Side-chain changes in a helical minibinder against a MerR-family transcriptional regulator from Actinomycetes

The site considered here asks one small protein to satisfy two kinds of chemistry at once. Much of it is greasy, with Phe8, Phe16, Leu22, Phe23, Leu31, Met57 and Leu59 exposed beside the stiff prolines Pro9, Pro15 and Pro24. Set among these are three acids, Glu20, Glu30 and Asp54, which call for positive partners and tend to repel negative ones. The target is a MerR-family transcriptional regulator, a member of a well-known class of DNA-binding proteins, and the sequence shown may be only one of its domains. Structures and shifts in binding alike are computed here, and none has been measured.

Target sequence: MSLSSVTFPGAGSFPFGPDEALFPISAVTELTGIAAHTLRGYERAGLLRPARTDGGMRLYSSNDLAVVRRAAALSGEGVNLAGIRRILALEAEVAALQGQIDALRLKLSGH

The binder is an 85-residue minibinder that meets the target mainly through its second and third helices. In the starting model, binder Lys31 forms a salt bridge with target Glu20, and binder Arg50 and Lys54 form salt bridges with target Glu30. Binder Ile35, Leu36, Leu39, Ile51 and Ile52 cover much of the greasy surface. Each candidate alters the template, meaning the best design so far, and replaces it only if it is predicted to bind better.

Starting design: MLTREEAIKKIKKMIKFIEKYEKFFDKNFKKKAKILKELLKEPASSKEIRIILKVVKELLKEKLKEFKKSKYDKEIIKEMKELIE

This is the structural model for those sequences.
């Protein structure tokens, strides 16, 4: 999974990292179609931890947007919040294991 | 309802305001403004421009509240309000 991709539609290259906190909640609702109260519910459930400005305003990253979109898709399939949290954790673990496999394959190829 | 071109012009005015008064903006705020400026160089769609405008506008609105509490110059506050509207 390429985490360097920005969730912005139509963008070719990105001048910032995927963890850069940039988007206020109102921008996230427009980008994803997900209501603000649902986003706050995802935060309370531990699915994301958006950054805060000094004034307390939530700022989301591109990675946070990806989590939001994935969570909403699972919810639409009828998965409850506890299930979503576990699925996201397992998907992250699979991604980490895939990265380990790729690194070992590179070593074995005589890198 | 702003056209794409009007929105781009407004975003540029907002960024120029931040640069003009950079002493009053913290490092993290200036970093975000720089990122938004770089995004403006490559936007492909009216939706992307509208999102950028929304991001800059919300950041400035929060900063305006801070400026009002700190008794900054009335002219700076007035200029900021006109940009945000």
């Amino acid at each position: 999974m390429s985490l360097s991709s920005v969730t912005f539609p139509g963008a070719g290259s990105f001048p910032f990292g995927p963890d850069e906190a940039l988007f206020p909640i109102s921008a996230v609702t427009e980008l994803t179609g997900i209501a603000a109260h649902t986003l706050r519910g995802y935060e309370r459930a531990g699915l994301l931890r958006p950054a805060r400005t000094d004034g307390g305003m939530r700022l989301y990253s591109s990675n946070d947007l990806a989590v939001v979109r994935r969570a909403a898709a699972l919810s639409g399939e009828g998965v409850n919040l506890a299930g979503i949290r576990r699925i996201l954790a397992l998907e992250a673990e699979v991604a980490a294991l895939q990265g380990q496999i790729d690194a070992l394959r590179l070593k074995l190829s005589g890198h | 309802m702003l056209t794409r071109e009007e929105a781009i012009k407004k975003i540029k005015k907002m960024i120029k305001f931040i640069e003009k008064y950079e002493k009053f903006f913290d490092k993290n705020f200036k970093k975000k403004a720089k990122i938004l400026k770089e995004l403006l160089k490559e936007p492909a769609s009216s939706k992307e421009i509208r999102i950028i405008l929304k991001v800059v506008k919300e950041l400035l609105k929060e900063k305006l509240k801070e400026f009002k509490k700190s008794k900054y110059d009335k002219e700076i506050i007035k200029e900021m309000k006109e940009l945000i509207e």

The first candidate carries p.Glu58Gln, on the third helix. In the template, Glu58 lies against target Pro24. The change keeps the side chain's size almost constant but removes its negative charge. The predicted effect is negative, and the template stays. The model finds no dependable placement for the variant, so there are no new contacts to read. The charge appears to matter, although contact with a proline does not explain why.

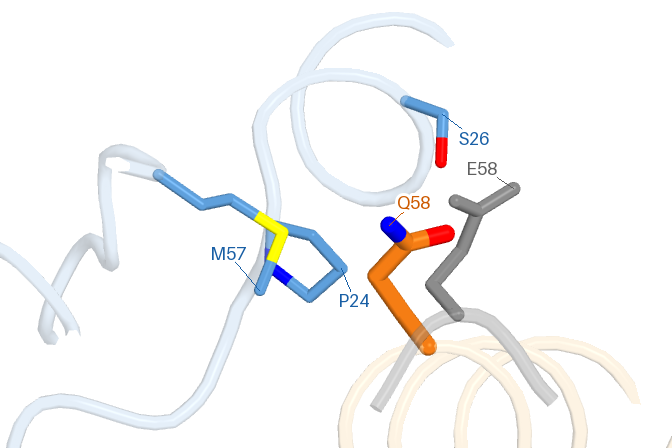
Close-up of p.Glu58Gln with target residues Pro24, Ser26 and Met57; the old side chain is gray, the new one orange and the target blue. These views use one predicted model apiece and draw its polar contacts as dashes; the text follows the consensus of the predictions, so the two can differ.

The next candidate combines two loop changes, p.Asp26Pro/Glu42Asp. Asp26 sits near target Asp54, an acid facing an acid, while Glu42 makes only slight contact with target Ser13. The pair is a poorer predicted binder, and the template is kept. Its interface is not modelled with confidence. Proline is rigid and could disturb the loop, but the two changes are not separated.

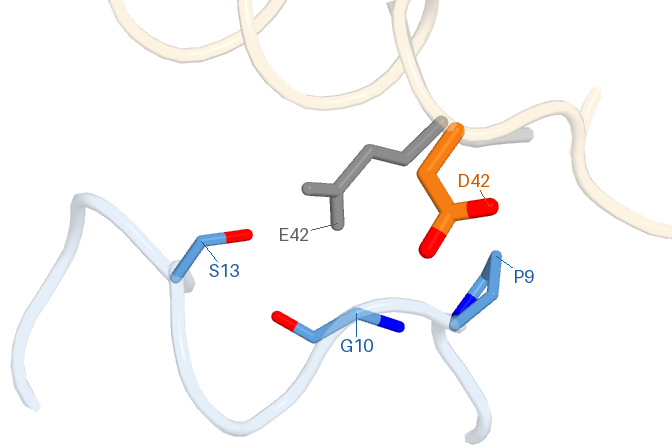
Close-up of p.Glu42Asp with target residues Pro9, Gly10 and Ser13.

Two positions on the third helix change together in p.Glu48Ile/Glu62Trp. Glu48 touches target Pro9 and Gly10 and hydrogen-bonds to the backbone of Gly10. Glu62 hydrogen-bonds to target Thr53 and lies against Thr53 and Met57. By the model, this candidate is less likely to bind, so the template is unchanged. No reliable arrangement emerges. Both replacements give up a charged, hydrogen-bonding side chain for a greasy one, which may be the cost, though neither can be blamed alone.

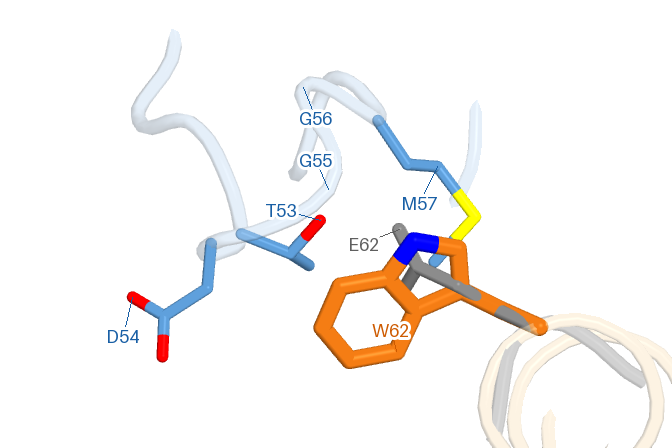
Close-up of p.Glu62Trp, laid onto the earlier design's pose, with target residues Thr53, Asp54, Gly55, Gly56 and Met57.

The candidate p.Lys34Glu/Val55Ile pairs a charge reversal on the second helix with a slightly larger aliphatic side chain on the third. Lys34 has no lasting contact with the target, and Val55 rests on target Pro24. The predicted effect is positive, and this candidate becomes the template. Glu34 still touches nothing on the target, whereas Ile55 reaches Phe23 as well as Pro24. The added greasy surface probably helps, but the share owed to Glu34 is unknown.

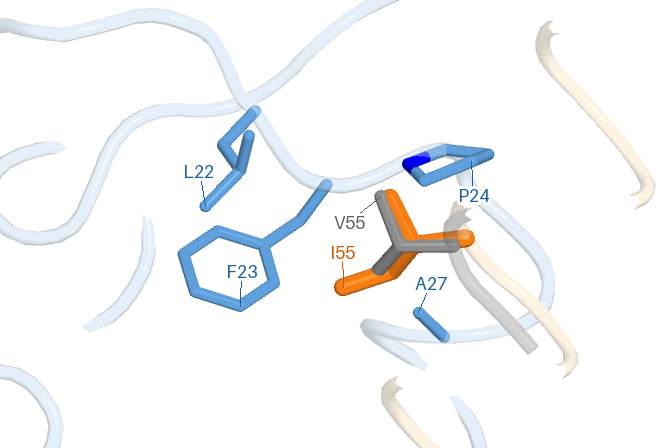
Close-up of p.Val55Ile with target residues Leu22, Phe23, Pro24 and Ala27.

In p.Lys32Val/Ile55Phe, a lysine on the second helix becomes aliphatic and the new isoleucine becomes aromatic. Lys32 forms a salt bridge with target Glu20, hydrogen-bonds to the backbone of Ala21 and covers part of Leu22; Ile55 touches Phe23 and Pro24. The pair is expected to reduce affinity greatly, and the template stands. The model no longer places the binder with confidence. Valine cannot pair with Glu20, and phenylalanine is bulkier than isoleucine, so either change could contribute.

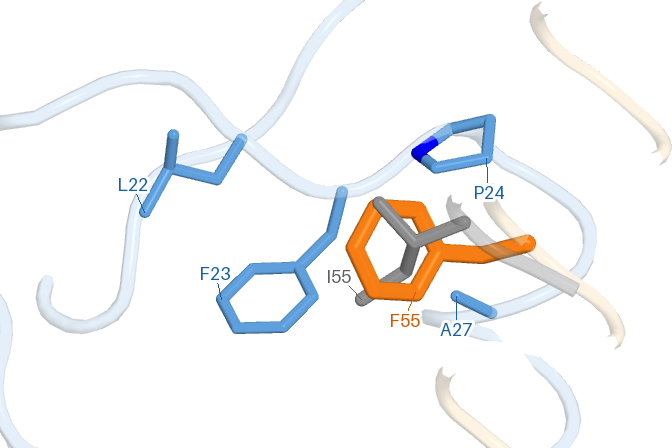
Close-up of p.Ile55Phe with target residues Leu22, Phe23, Pro24 and Ala27.

A single change, p.Lys47Arg, keeps the positive charge at the start of the third helix. Lys47 makes only light contact with target Glu30. Predicted binding is essentially level, and the template is not replaced. Arg47 lightly touches Thr7, Glu30 and Leu31, while binder Lys54 lies against Glu30 and binder Glu58 gains a hydrogen bond to Ser26. These extra contacts bring no predicted gain, perhaps because those at position 47 are so slight.

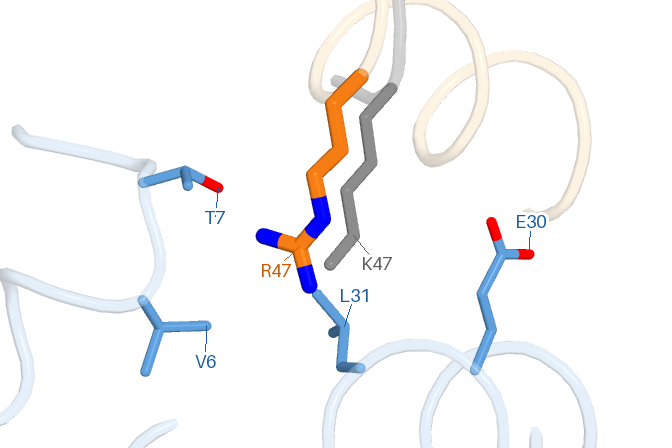
Close-up of p.Lys47Arg with target residues Val6, Thr7, Glu30 and Leu31.

Next comes p.Glu62Asp alone, which shortens an acidic side chain without altering its charge. In the current template, Glu62 touches target Thr53, Gly55 and Met57 and hydrogen-bonds to the backbone of Gly55. The change is predicted to boost binding strongly, and this candidate is the new template. Asp62 hydrogen-bonds to Thr53 and still lies against Thr53 and Met57, while binder Leu39 picks up Phe14. The shorter acid seems to suit this spot, though the contacts do not account for so large an effect.

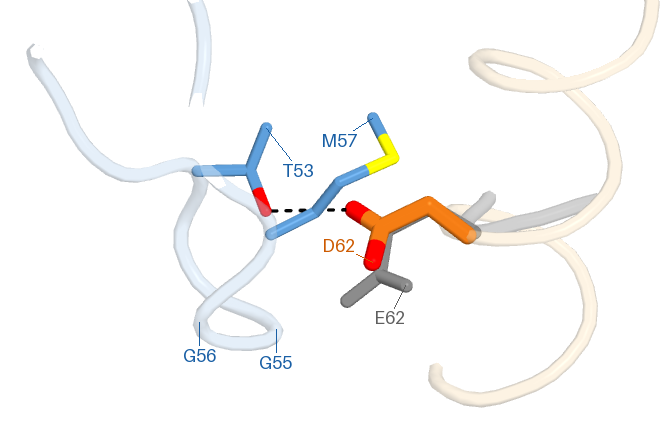
Close-up of p.Glu62Asp with target residues Thr53, Gly55, Gly56 and Met57.

The change p.Leu59Ile swaps one aliphatic side chain for another of equal size but different branching. Binder Leu59 lies against the target residue that happens to share its name and number, Leu59. This is a much poorer predicted binder, and the template holds. No trustworthy pose results. Since size and greasiness are matched, the shape of the side chain is the likeliest cause.

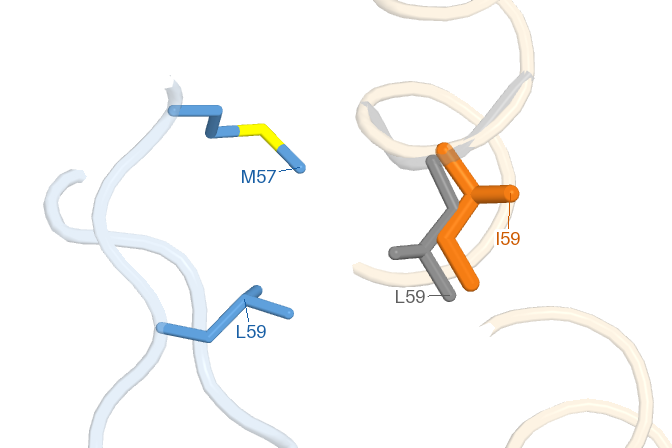
Close-up of p.Leu59Ile with target residues Met57 and Leu59.

The candidate p.Ile52Gly/Asp62Glu removes a greasy side chain from the third helix and restores the longer acid at position 62. Ile52 lightly touches target Leu3, and Asp62 holds its hydrogen bond to Thr53 along with contacts to Thr53 and Met57. By the model, the pair is far less likely to bind, and the template remains. Its placement is uncertain. Glycine offers no side chain and tends to loosen helices, so the loss cannot be assigned to position 62 alone.

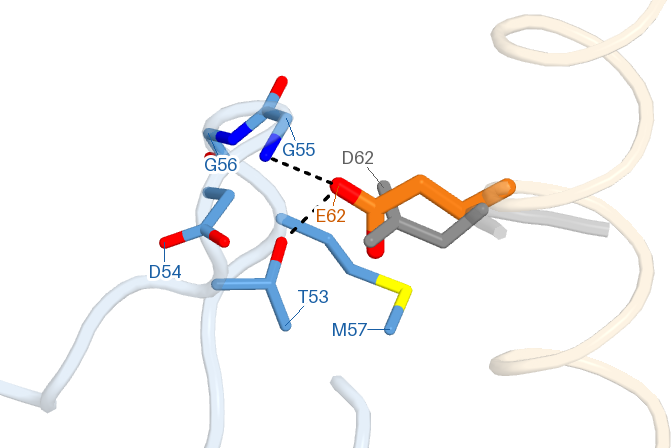
Close-up of p.Asp62Glu with target residues Thr53, Asp54, Gly55, Gly56 and Met57.

In p.Glu48Asp/Ile55Leu, both changes are conservative. Glu48 now hydrogen-bonds to target Ser2 and to the backbone of Leu3, which it also touches; Ile55 covers Leu22, Phe23 and Pro24. Predicted binding falls sharply, and the template is retained. Leu55 keeps all three of its neighbors and binder Ile35 touches Leu22, but Asp48 has no lasting contact. The shorter acid may fail to reach, although an effect of leucine is not excluded.

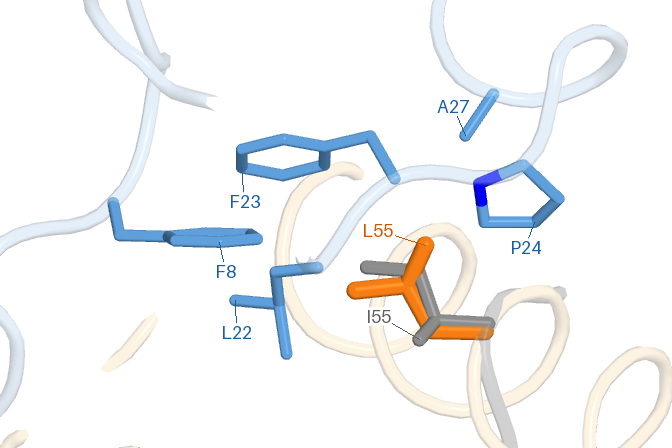
Close-up of p.Ile55Leu with target residues Phe8, Leu22, Phe23, Pro24 and Ala27.

The same leucine appears with a charge reversal in p.Glu48Lys/Ile55Leu. The old contacts are those just described: Glu48 with Ser2 and Leu3, and Ile55 with Leu22, Phe23 and Pro24. The predicted effect is strongly negative, and the template does not change. Here the model gives no settled interface. Lysine reverses the charge at position 48, a plausible cost, but leucine is again present.

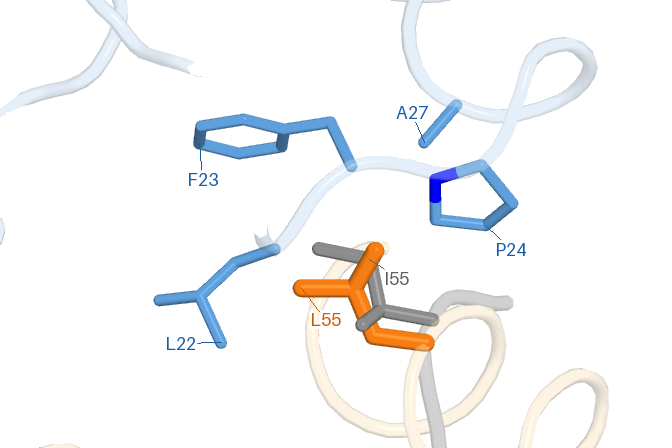
Close-up of p.Ile55Leu, from the candidate that also carries p.Glu48Lys, with target residues Leu22, Phe23, Pro24 and Ala27.

Two side chains shrink in p.Glu38Ala/Leu59Val. Glu38, on the second helix, lies against target Pro15, and binder Leu59 against target Leu59. The pair is expected to reduce affinity greatly, leaving the template in place. No contact can be read with confidence. Valine is smaller than leucine and covers less greasy surface, a possible reason, but alanine changes at the same time.

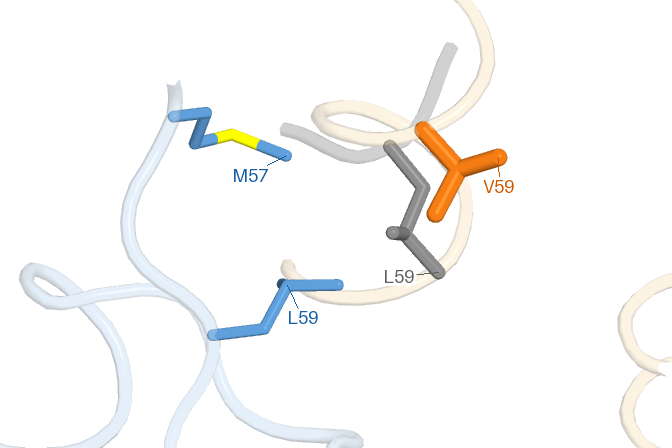
Close-up of p.Leu59Val with target residues Met57 and Leu59.

The candidate p.Met1Ser/Lys54Ile alters the chain's first residue, which has no lasting contact with the target, and a lysine on the third helix. Lys54 forms a salt bridge with target Glu30 and lies against Ser26, Ala27 and Glu30. This is a better predicted binder, and it becomes the template. Ile54 gives up the salt bridge but keeps all three neighbors, Ser1 remains free of the target, and Leu39 loses Phe14. A greasy side chain may suit Ala27 better, though the part played by Ser1 is not isolated.

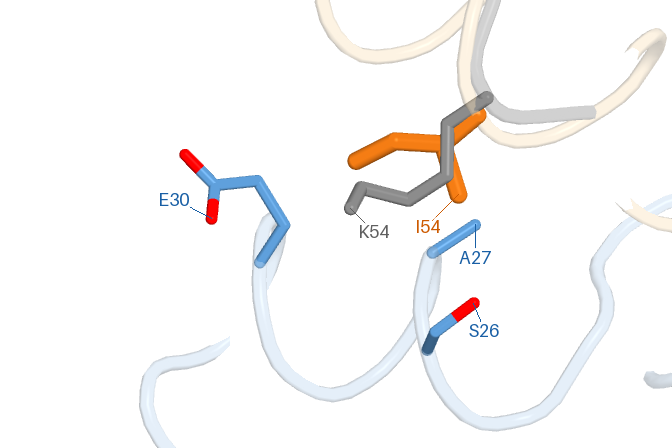
Close-up of p.Lys54Ile with target residues Ser26, Ala27 and Glu30.

Position 58 returns in p.Glu58Arg, which reverses the charge of the side chain resting on target Pro24. The change is predicted to diminish binding severely, and the template is kept. The variant has no dependable pose. A negative charge again appears to be favored here, and again contact with Pro24 does not show why.

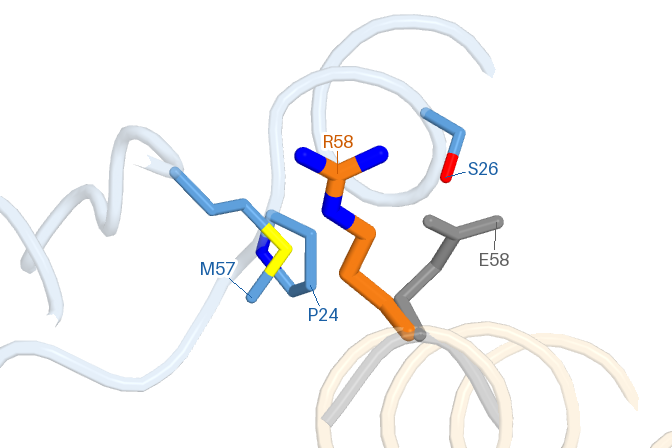
Close-up of p.Glu58Arg, laid onto the earlier design's pose, with target residues Pro24, Ser26 and Met57.

Farther along the same helix, p.Glu66Arg also reverses a charge. Glu66 sits near target Asp54, so two negative groups face each other. The model sees practically no difference in binding, and the template stays. Arg66 does rest against Asp54. Opposite charges should attract, but any benefit is too small to show in the prediction.

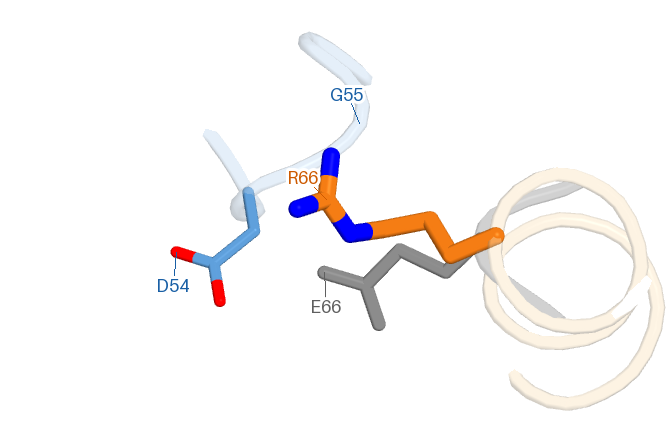
Close-up of p.Glu66Arg with target residues Asp54 and Gly55.

The candidate p.Glu38Leu/Glu66Gly changes both helices. Glu38 touches target Pro15, and Glu66 is again the acid near Asp54. Predicted affinity is about the same, and the template is not replaced. Neither Leu38 nor Gly66 keeps a lasting contact. The lost contact with Pro15 may matter little, or removing the acid near Asp54 may offset it.

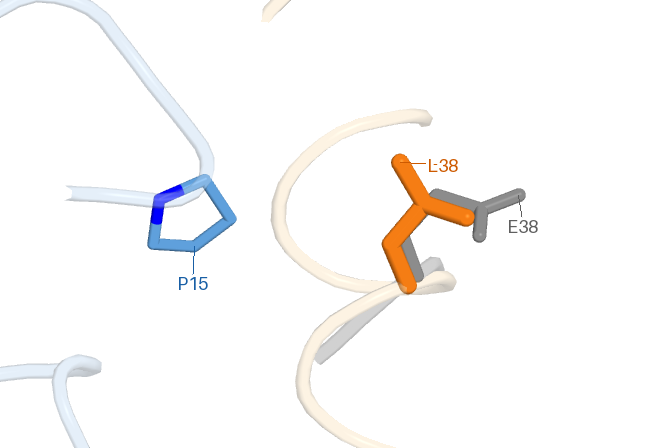
Close-up of p.Glu38Leu with target residue Pro15.

In p.Glu42His/Ile55Asp, Glu42 in the loop touches target Ala11, while Ile55 covers Leu22, Phe23 and Pro24. The pair is a far poorer predicted binder, and the template is unchanged. Its interface is not resolved with confidence. A charged aspartate is poorly matched to that greasy patch, a likely reason, although histidine could add to the loss.

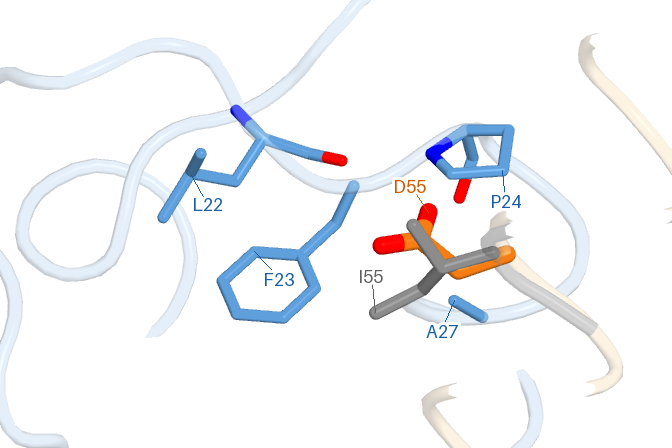
Close-up of p.Ile55Asp with target residues Leu22, Phe23, Pro24 and Ala27.

The best design overall is therefore the candidate that introduced Ser1 and Ile54, which also carries Glu34, Ile55 and Asp62. It is predicted to bind far better than the starting design, with a confidently modelled interface.

Final design: SLTREEAIKKIKKMIKFIEKYEKFFDKNFKKKAEILKELLKEPASSKEIRIILIIVKELLKDKLKEFKKSKYDKEIIKEMKELIE

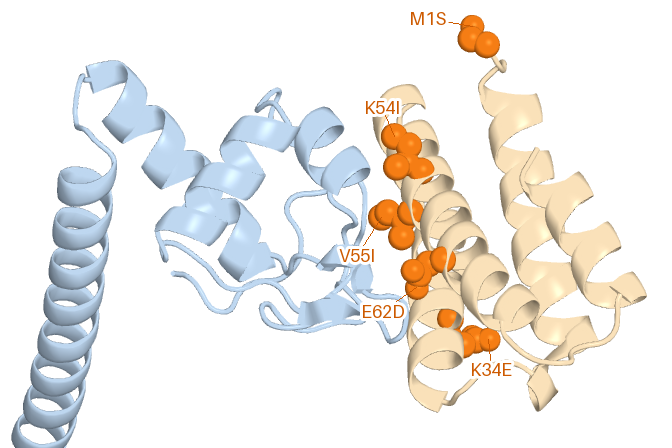
The whole final complex, with the target pale blue, the binder pale orange and the side chains that differ from the start shown as orange spheres.

Taken together, the predictions favor a third helix that matches the target closely. Binder position 55 wants a mid-sized aliphatic side chain against Leu22, Phe23 and Pro24: isoleucine is the best supported, while phenylalanine, leucine and aspartate all appear in much poorer candidates, each beside a second change. Position 59 wants leucine against target Leu59; isoleucine alone is costly. Position 54 accepts isoleucine beside Ser26, Ala27 and Glu30, with Arg50 still paired to Glu30.

Acids are favored at three places. Position 62 suits aspartate near Thr53 and Met57, and that gain comes from a single change. Position 58 should stay glutamate, since both glutamine and arginine weaken predicted binding, for reasons the contacts leave open. Glutamate is also the safest choice at position 48, though every alternative there was tried with a partner.

On the second helix, Lys31 and Lys32 answer the charge of target Glu20, and Ile35 and Leu39 cover Phe16; of these four, only Lys32 was varied, and never alone. Positions 47 and 66 look tolerant, and position 38 may be too. The main things to avoid are polar or poorly shaped side chains against the greasy patch, and the loss of negative charge at position 58.